The starting design is an antibody Fv, a heavy and a light variable domain, set against a LysR-type putative transcriptional regulator from Enterobacteriaceae. Proteins of this family typically bind DNA through a helix-turn-helix domain near the start of the chain.

Target: MINSNRPIINLDLELLRTFVAVADRKTFSAAAETICRTQSAVSQQMQRLEQLVGKELFIRHGCNKLLTEYGFQLLRYARKILDFNDEACQTLIFNHCTSLGIAQKIVSCKSTKLSPW

Starting design: VH: EVKLQQSGAELVKPGASVKLSCTASGFDLYYNVVHWVKQRPGQGLEWIGRIRTYTRSTKYDPKFQGKATITVDMYSNIAYLRLTSLTSEDTAVYYCGRNKLYGEGFLWGAGTTVTVSS VL: DIELTQSPSSVPVTLGESVSISCRSSTSLLLLNGISFLYWFLQRPGQSPQLLIYYVSNRYSGVSDRFSGSGSGTDFTLRISRVEAGDFGVYYCLQLSYSPSTFGSGTKLEIK

The predicted pose of the binder on its target:
């Protein structure tokens, strides 16, 4: 008898966005700039993602983060999940997704120091 | 200045392949959609396909399936169009263009002329 | 695939006159988010295209207010008031609502 009471695992879209950015930028610092977060937040998010999947996703190679085999497999799924989410947002809920202003966040990230606002 | 810088003119023989480049200057290609567009001499604009840069997701007009391949190098901030098995029908100016995933506008490159002659 | 049919294919115009250019889609471009991803471009002789109008009616920054876009569903219009010498060239509509994206056939605006 298979026990069907296991909890459903949900991958957090924000963790997947950070993960894809790290994979594309090769360092946590460069990924942080791309998605307008601190390097510390990126590092914490990647630790949370690895804990959630129970596998290492990165290995260090000099200053760069290289993907493990598990990391490559997750990356393929992460790209598809993000692509589907963003297509749905642009088709069905454009007003909410486009009002997020990712380009505006990137500009603010480049031009501001941390503030209480 | 924000612009798309396209590679120089290509003179190629039938049957060859060519790889055209489109470099973003003054902005990051991340969270953009890059399009490739063909214009034969004296003709209108034909949409070839596009790539969502951060997901690598591509879509092509069926007429260009097997002819065109769109890729990106996010490290170098460059989008590419590869054309294979070139014929005289492929002689055209090729433009890259981009729209932001979330935002306004549509930015064009200056175009790359490809001439296929025997 | 969605066809965009532009009319007229060519229109001679005297400087100072106003003109309307039509773009008709074989299928409604209106998505459930309330947006039609329809764009208008001008391509002057020897140049790359430039953006005039996005999302049917929004004038791009820096574009003269002599240009206006309107329409809905399947029928779209670009209106050019007080035509100037710099307005001559070929006008294209483009839809990004559905894949494959498609250009209209073009409308050539030429001096009368």
């Amino acid at each position: 008898m298979i026990n069907s009471n296991r909890p459903i695992i949900n991958l957090d879209l924000e963790l997947l966005r950070t993960f894809v950015a790290v994979a594309d930028r090769k360092t946590f610092s460069a990924a942080a700039e791309t998605i307008c977060r601190t390097q510390s937040a990126v590092s914490q998010q990647m630790q949370r993602l690895e804990q959630l999947v129970g596998k290492e996703l990165f290995i260090r190679h000099g200053c760069n983060k290289l993907l493990t085999e598990y990391g490559f497999q997750l990356l393929r799924y992460a790209r598809k999940i993000l692509d589907f989410n963003d297509e749905a947002c642009q088709t069905l809920i454009f007003n909410h997704c486009t009002s997020l202003g990712i380009a505006q966040k990137i500009v603010s990230c480049k031009s501001t120091k941390l503030s209480p606002w | 200045e924000v612009k798309l810088q396209q590679s120089g003119a290509e003179l190629v023989k039938p049957g060859a392949s060519v790889k055209l480049s489109c470099t973003a200057s003054g902005f990051d290609l991340y969270y953009n959609v890059v399009h490739w567009v063909k214009q034969r001499p004296g003709q209108g604009l034909e949409w070839i396909g596009r790539i969502r840069t951060y997901t690598r997701s591509t879509k092509y007009d069926p007429k260009f399936q097997g002819k065109a391949t769109i890729t990106v190098d996010m490290y170098s901030n460059i989008a590419y169009l590869r054309l294979t098995s070139l014929t005289s029908e492929d002689t055209a100016v090729y433009y890259c263009g981009r729209n932001k995933l979330y935002g306004e506008g549509f930015l064009w490159g200056a175009g790359t002329t490809v001439t296929v002659s025997s | 695939d969605i066809e965009l049919t532009q009319s007229p294919s060519s229109v001679p115009v005297t400087l100072g006159e106003s003109v309307s250019i039509s773009c008709r889609s074989s299928t409604s471009l209106l998505l459930l988010n309330g947006i039609s991803f329809l764009y208008w471009f001008l391509q002057r002789p020897g140049q790359s295209p430039q953006l005039l109008i996005y999302y049917v009616s929004n004038r791009y920054s820096g574009v003269s207010d002599r240009f206006s876009g309107s329409g809905s569903g399947t029928d779209f219009t670009l209106r050019i008031s007080r035509v100037e010498a710099g307005d001559f060239g070929v006008y294209y509509c483009l839809q990004l609502s559905y894949s494959p994206s498609t250009f209209g056939s073009g409308t050539k605006l030429e001096i009368k």

Everything here, structures and outcomes alike, is computed from a model's view of the interface; nothing has been measured. Residues are numbered sequentially along each chain.

The heavy chain sits over target helices rich in charge. In CDR-H2, heavy R52 forms a salt bridge with target D83 and heavy R56 another with D24, while heavy T55 and S57 hydrogen-bond to D83 and heavy Y54 to D86. In CDR-H1, heavy D28 pairs with target R25, and heavy Y30 lies over A21, D24 and T34. CDR-H3 reaches D86 and Q90 through heavy L101 and Y102. The light chain follows the target stretch from Q90 to F94, mainly through CDR-L1, where light N33 bonds to the backbone of Q90 and T91.

### Light N33S + light N58Y

The first design swaps light N33 in CDR-L1 for serine and light N58 in CDR-L2 for tyrosine. By the model, it is about as likely to bind as the start, which remains the best design so far. S33 keeps the hydrogen bonds to the backbone of target Q90 and T91, and trades contact with T91 and I93 for F94. Neither N58 nor Y58 has a steady partner. The pose also shifts, and heavy S57 loses its packing against D83. Serine is smaller than asparagine but still polar, which may be why the bonds survive.

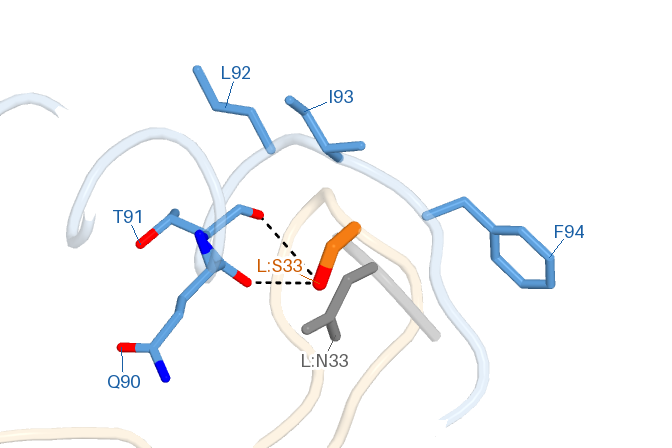
Light N33S beside target Q90, T91, L92, I93 and F94; the old side chain is gray, the new one orange and the target's residues blue. Each close-up shows one of several predicted models, with close polar atoms joined by dashes; the text goes by what most predictions agree on, which may be fewer bonds.

### Light N33S

Here the serine swap in CDR-L1 stands alone. The predicted effect is close to neutral, and the start is still the best design so far. S33 again holds the backbone of target Q90 and T91, and its packing narrows to L92. The preserved bonds probably offset the lost bulk.

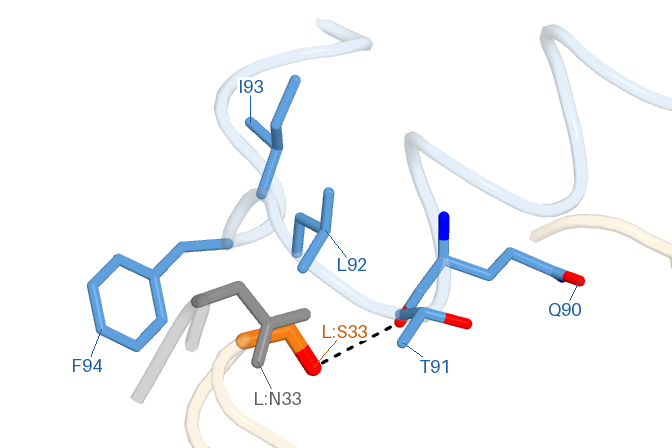
Light N33S alone, with target Q90, T91, L92, I93 and F94.

### Heavy K100F + light N33S

This design joins the serine swap to heavy K100F in CDR-H3. Predicted affinity stays level, and the best design so far is unchanged. K100 had no steady contact, and F100 only grazes target A103. Nearby, heavy Y102 reaches C89 and light F37 reaches Q90, but the backbone of heavy L101 lets go of Q90. The aromatic ring seems to have found too little surface to matter here.

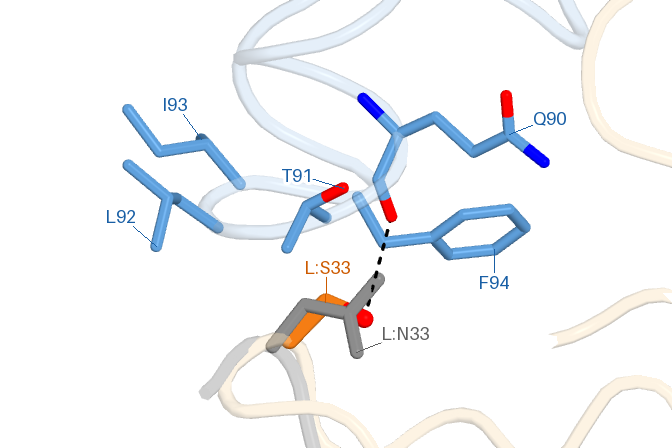
Light N33S, from the design that also carries heavy K100F, near target Q90, T91, L92, I93 and F94.

### Heavy Y31M + heavy T55K

Two heavy-chain swaps follow: Y31M in CDR-H1 and T55K in CDR-H2. Together they are computed to be strongly unfavorable, so the start is kept. Y31 had rested on target I102, while T55 touched R79, L82 and D83 and hydrogen-bonded to D83. The model gives no trustworthy pose for the new pair, so its contacts cannot be read. One possible factor is lysine's positive charge close to target R79, but the swaps were not separated.

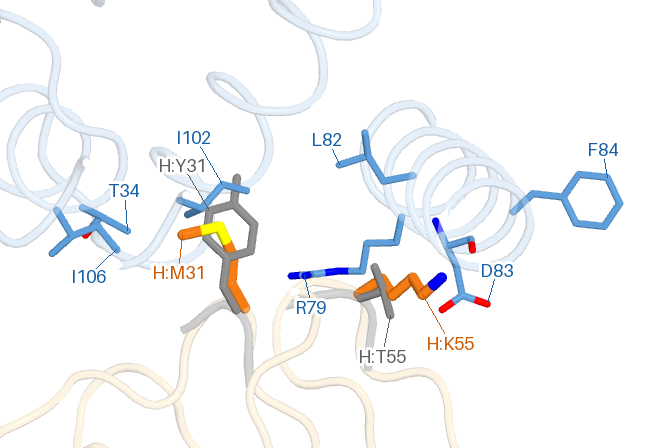
Heavy Y31M and T55K laid onto the earlier design's pose, near target T34, R79, L82, D83, F84, I102 and I106.

### Heavy Y30R + heavy Y54W + light L31F + light N33D

This design changes heavy Y30 in CDR-H1, heavy Y54 in CDR-H2, and light L31 and N33 in CDR-L1. It is far less likely to bind, by the model, and the start stays in place. Before the swaps, Y30 covered target A21, D24 and T34, Y54 hydrogen-bonded to D86, L31 grazed T91, and N33 held the backbone of Q90 and T91. No reliable pose shows what replaced these contacts. Arginine may sit poorly against the greasy side of A21, though any of the four swaps could be responsible.

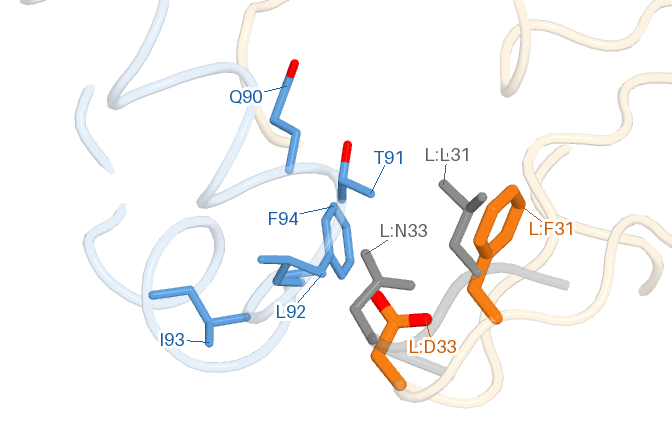
Light L31F and N33D laid onto the earlier design's pose, near target Q90, T91, L92, I93 and F94.

### Heavy D28N + heavy K100F + light N33S + light N58Y

Now heavy D28N in CDR-H1 joins K100F, N33S and N58Y. The predicted effect is positive, and this becomes the best design so far. N28 gives up the salt bridge with target R25 and only brushes R25 and T34. In exchange, F100 lies against V107, Y58 against H96, and S33 bonds to the backbone of T91, F94 and N95. Heavy T55, S57 and M74 each lose a contact. The new aromatic packing may outweigh the lost charge pair, but no single swap can be credited: N33S alone was neutral, and the others were never tested alone.

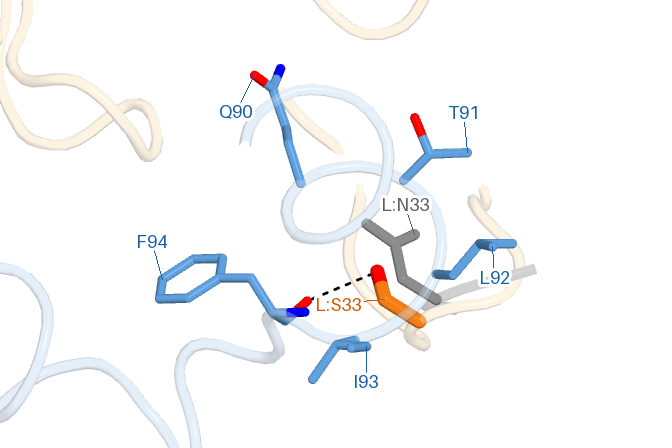
Light N33S in the four-swap design, near target Q90, T91, L92, I93 and F94.

### Light S33T

Light S33, now part of the best design so far, becomes threonine. Predicted affinity falls, and serine is kept. T33 still packs against target L92, I93 and F94, but the hydrogen bonds to the backbone of T91, F94 and N95 are gone. Threonine's extra methyl group may crowd this close backbone pairing.

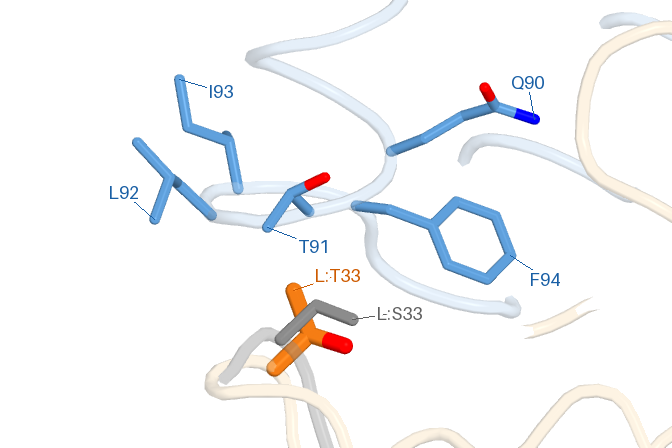
Light S33T beside target Q90, T91, L92, I93 and F94.

### Heavy Y102F

In CDR-H3, heavy Y102 loses its hydroxyl group. The design is less likely to bind, by the model, and tyrosine remains. Y102 lay against target C89, Q90, F94 and A103, whereas F102 meets only Q90 and T98. Light Y55 also leaves H96, though light S33 gains a bond to the backbone of Q90. The poorer coverage by the ring is a plausible cause.

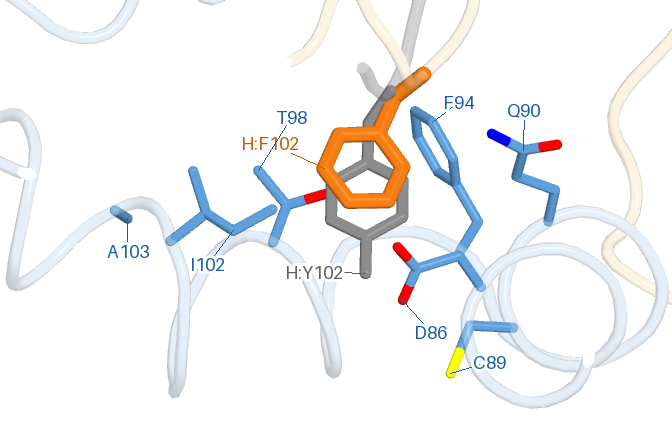
Heavy Y102F near target D86, C89, Q90, F94, T98, I102 and A103.

### Heavy R52S + heavy F100L

This design swaps heavy R52 in CDR-H2 for serine and heavy F100 in CDR-H3 for leucine. It is computed to be highly unfavorable, and the best design so far stands. R52 loses its salt bridge with target D83, and L100 no longer reaches V107. New contacts from heavy Y30 to the backbone of R17 and from heavy Y54 to L82 do not compensate. Serine carries no charge to answer D83, which probably hurts, but the share owed to leucine is unknown.

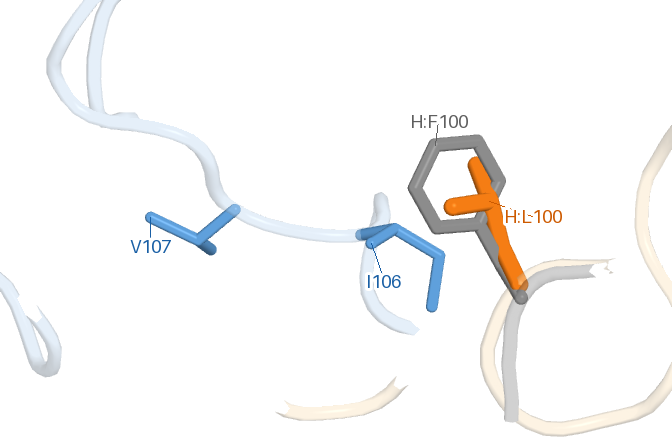
Heavy F100L near target I106 and V107.

### Heavy Y30F

Heavy Y30 in CDR-H1 becomes phenylalanine, the only change. Predicted affinity rises, and F30 is carried forward in the new best design so far. The side chain gives up its hydrogen bond to the backbone of target A21 and its contact with D24. It keeps A21, T34 and I35 and adds V20. A ring without a hydroxyl likely suits this mostly greasy patch better.

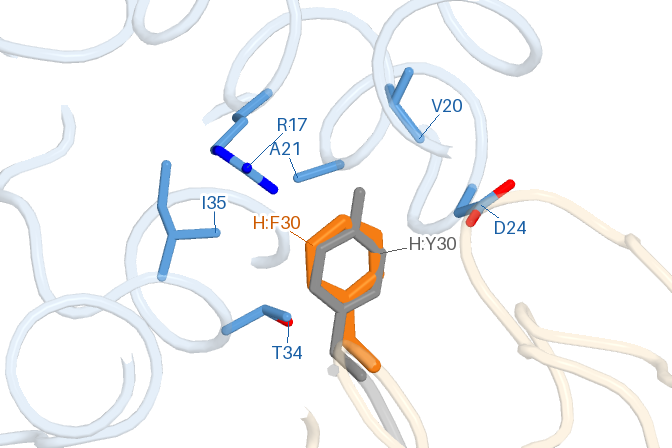
Heavy Y30F near target R17, V20, A21, D24, T34 and I35.

### Heavy F30Y + heavy Y31R + heavy F100G + heavy E104D

Tyrosine returns at heavy 30, with Y31R beside it in CDR-H1 and F100G and E104D in CDR-H3. The predicted effect is strongly negative, so none of these swaps is kept. Y30 holds T34 and I35 but loses V20 and A21. R31 leaves target I106 and just reaches W117, G100 touches nothing steadily, and D104 settles on Q104. The whole pose shifts. Replacing an aromatic ring with a charge beside I106 may contribute, but the bundle hides each swap's share.

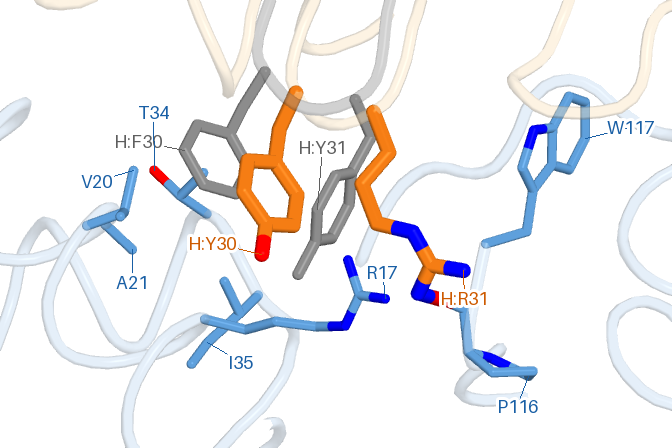
Heavy F30Y and Y31R near target R17, V20, A21, T34, I35, P116 and W117.

### Heavy F27I + heavy T55I + heavy Y102W + light L32V

The swaps here fall in CDR-H1, CDR-H2, CDR-H3 and CDR-L1 in turn. By the model, this design is far less likely to bind, and the previous best remains. I27, like F27, has no steady contact, and V32 stays on target L92 as L32 did. W102 exchanges C89 for W117, while I55 loses the hydrogen bond to D83. Isoleucine's side chain cannot hydrogen-bond, so that loss is one likely contributor among several changes.

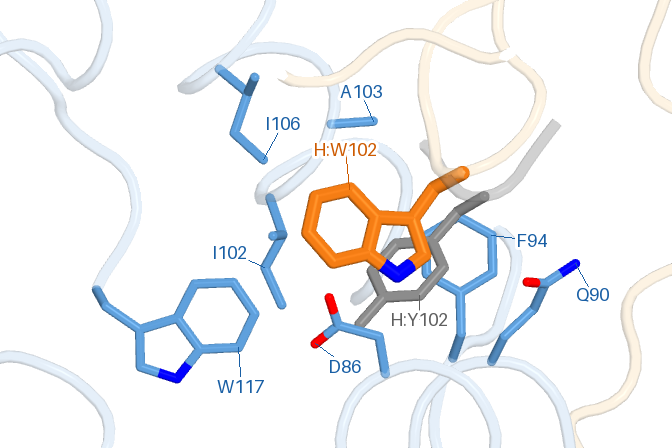
Heavy Y102W near target D86, Q90, F94, I102, A103, I106 and W117.

### Heavy Y102F + heavy E104Y

Phenylalanine comes back at heavy 102, this time with tyrosine at heavy 104, also in CDR-H3. The pair is computed to be favorable and becomes the best design so far. F102 now spans target D86, Q90, F94, S99 and I102. E104 had merely skimmed Q104, but Y104 lies on L100, A103 and Q104. Heavy F100 also gains A103 and I106, while heavy L101, light I35 and light Y55 lose some packing. An aromatic ring probably fits this surface better than an acid. Since Y102F looked unfavorable in an earlier background, the gain may depend on Y104, which was not tried alone.

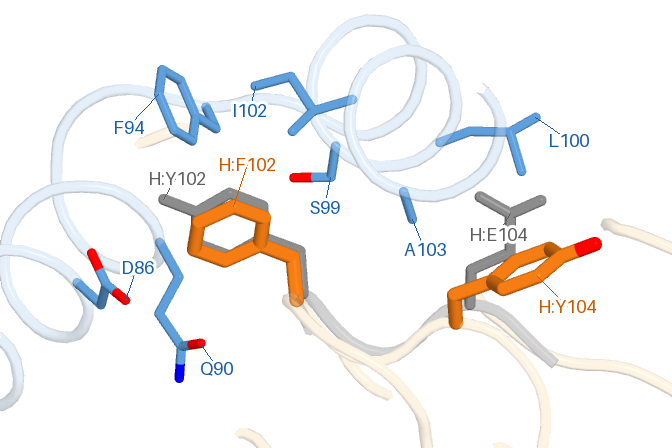
Heavy Y102F and E104Y near target D86, Q90, F94, S99, L100, I102 and A103.

### Heavy Y54V + light I35Q

Next, heavy Y54 in CDR-H2 becomes valine and light I35 in CDR-L1 becomes glutamine. Predicted affinity drops sharply, and both original residues stay. V54 keeps its backbone bond to target R79 but loses the side-chain bond to D86. Q35 actually gains hydrogen bonds, to S99 and to the backbone of Q90 and F94. Valine's inability to bond with D86 may matter, yet the contacts do not fully explain so large a fall.

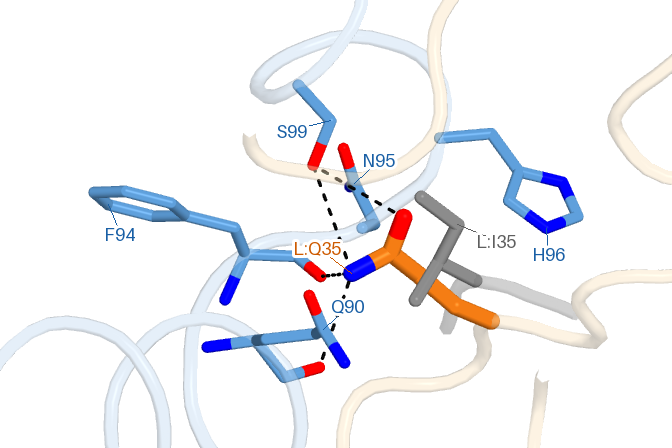
Light I35Q near target Q90, F94, N95, H96 and S99.

### Heavy F30S

Finally, heavy F30 in CDR-H1 becomes serine, on its own. The design is far less likely to bind, by the model, so F30 stays. Phenylalanine covered target V20, A21, D24 and T34, and serine only skims T34. Farther off, heavy F100 loses A103 and I106, and heavy Y104 loses Q104. Serine is probably too small and polar to cover the greasy patch.

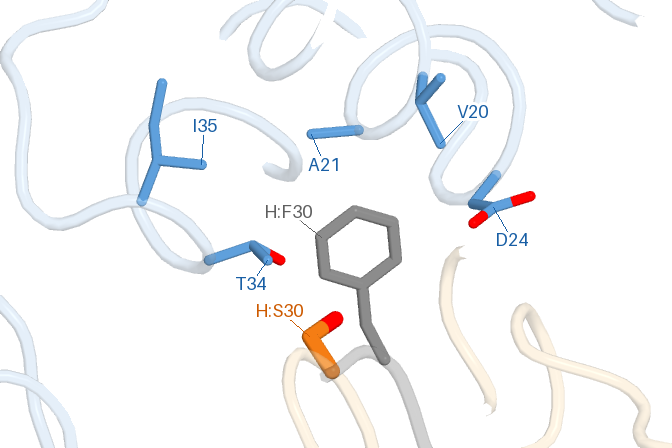
Heavy F30S near target V20, A21, D24, T34 and I35.

### The final design

The best design overall is the one carrying heavy D28N, Y30F, K100F, Y102F and E104Y with light N33S and N58Y. The model rates it far more likely to bind than the start.

Final design: VH: EVKLQQSGAELVKPGASVKLSCTASGFNLFYNVVHWVKQRPGQGLEWIGRIRTYTRSTKYDPKFQGKATITVDMYSNIAYLRLTSLTSEDTAVYYCGRNFLFGYGFLWGAGTTVTVSS VL: DIELTQSPSSVPVTLGESVSISCRSSTSLLLLSGISFLYWFLQRPGQSPQLLIYYVSYRYSGVSDRFSGSGSGTDFTLRISRVEAGDFGVYYCLQLSYSPSTFGSGTKLEIK

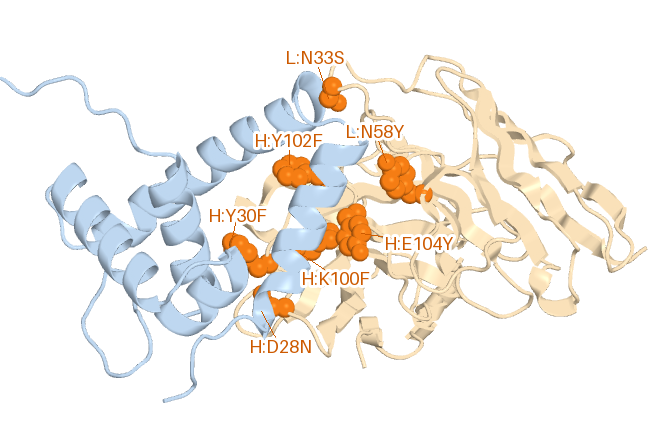
The whole final complex, target pale blue and binder pale orange, with the side chains that differ from the start as orange spheres.

### What this target wants from a binder

The clearest preference is at heavy 30. The predictions favor a flat, greasy ring over target V20, A21 and T34: phenylalanine beats tyrosine, and serine fails badly. Arginine also appeared there in a losing bundle.

Around target D83 and D86, the predictions favor keeping positive charge at heavy 52 and hydrogen-bonding side chains at heavy 54 and 55. Designs that lost these features fared much worse, although always alongside other swaps.

In CDR-H3, aromatic side chains at heavy 100, 102 and 104 cover target L100, A103, I106 and V107 and reach back to Q90 and F94. The evidence favors them as a group. Phenylalanine at 102 helped only alongside Y104, and leucine or glycine at 100 appeared only in losing bundles.

On the light chain, position 33 wants a small polar residue that can bond to the target backbone from Q90 to F94. Serine and asparagine look equivalent in the starting background, while threonine is predicted to be worse than serine. Tyrosine at light 58 can rest on H96 and L100, but its own value is unproven, as is that of asparagine at heavy 28.

Above all, the predictions advise against trimming the ring at heavy 30, removing the charge that faces D83, or crowding the backbone pairing at light 33.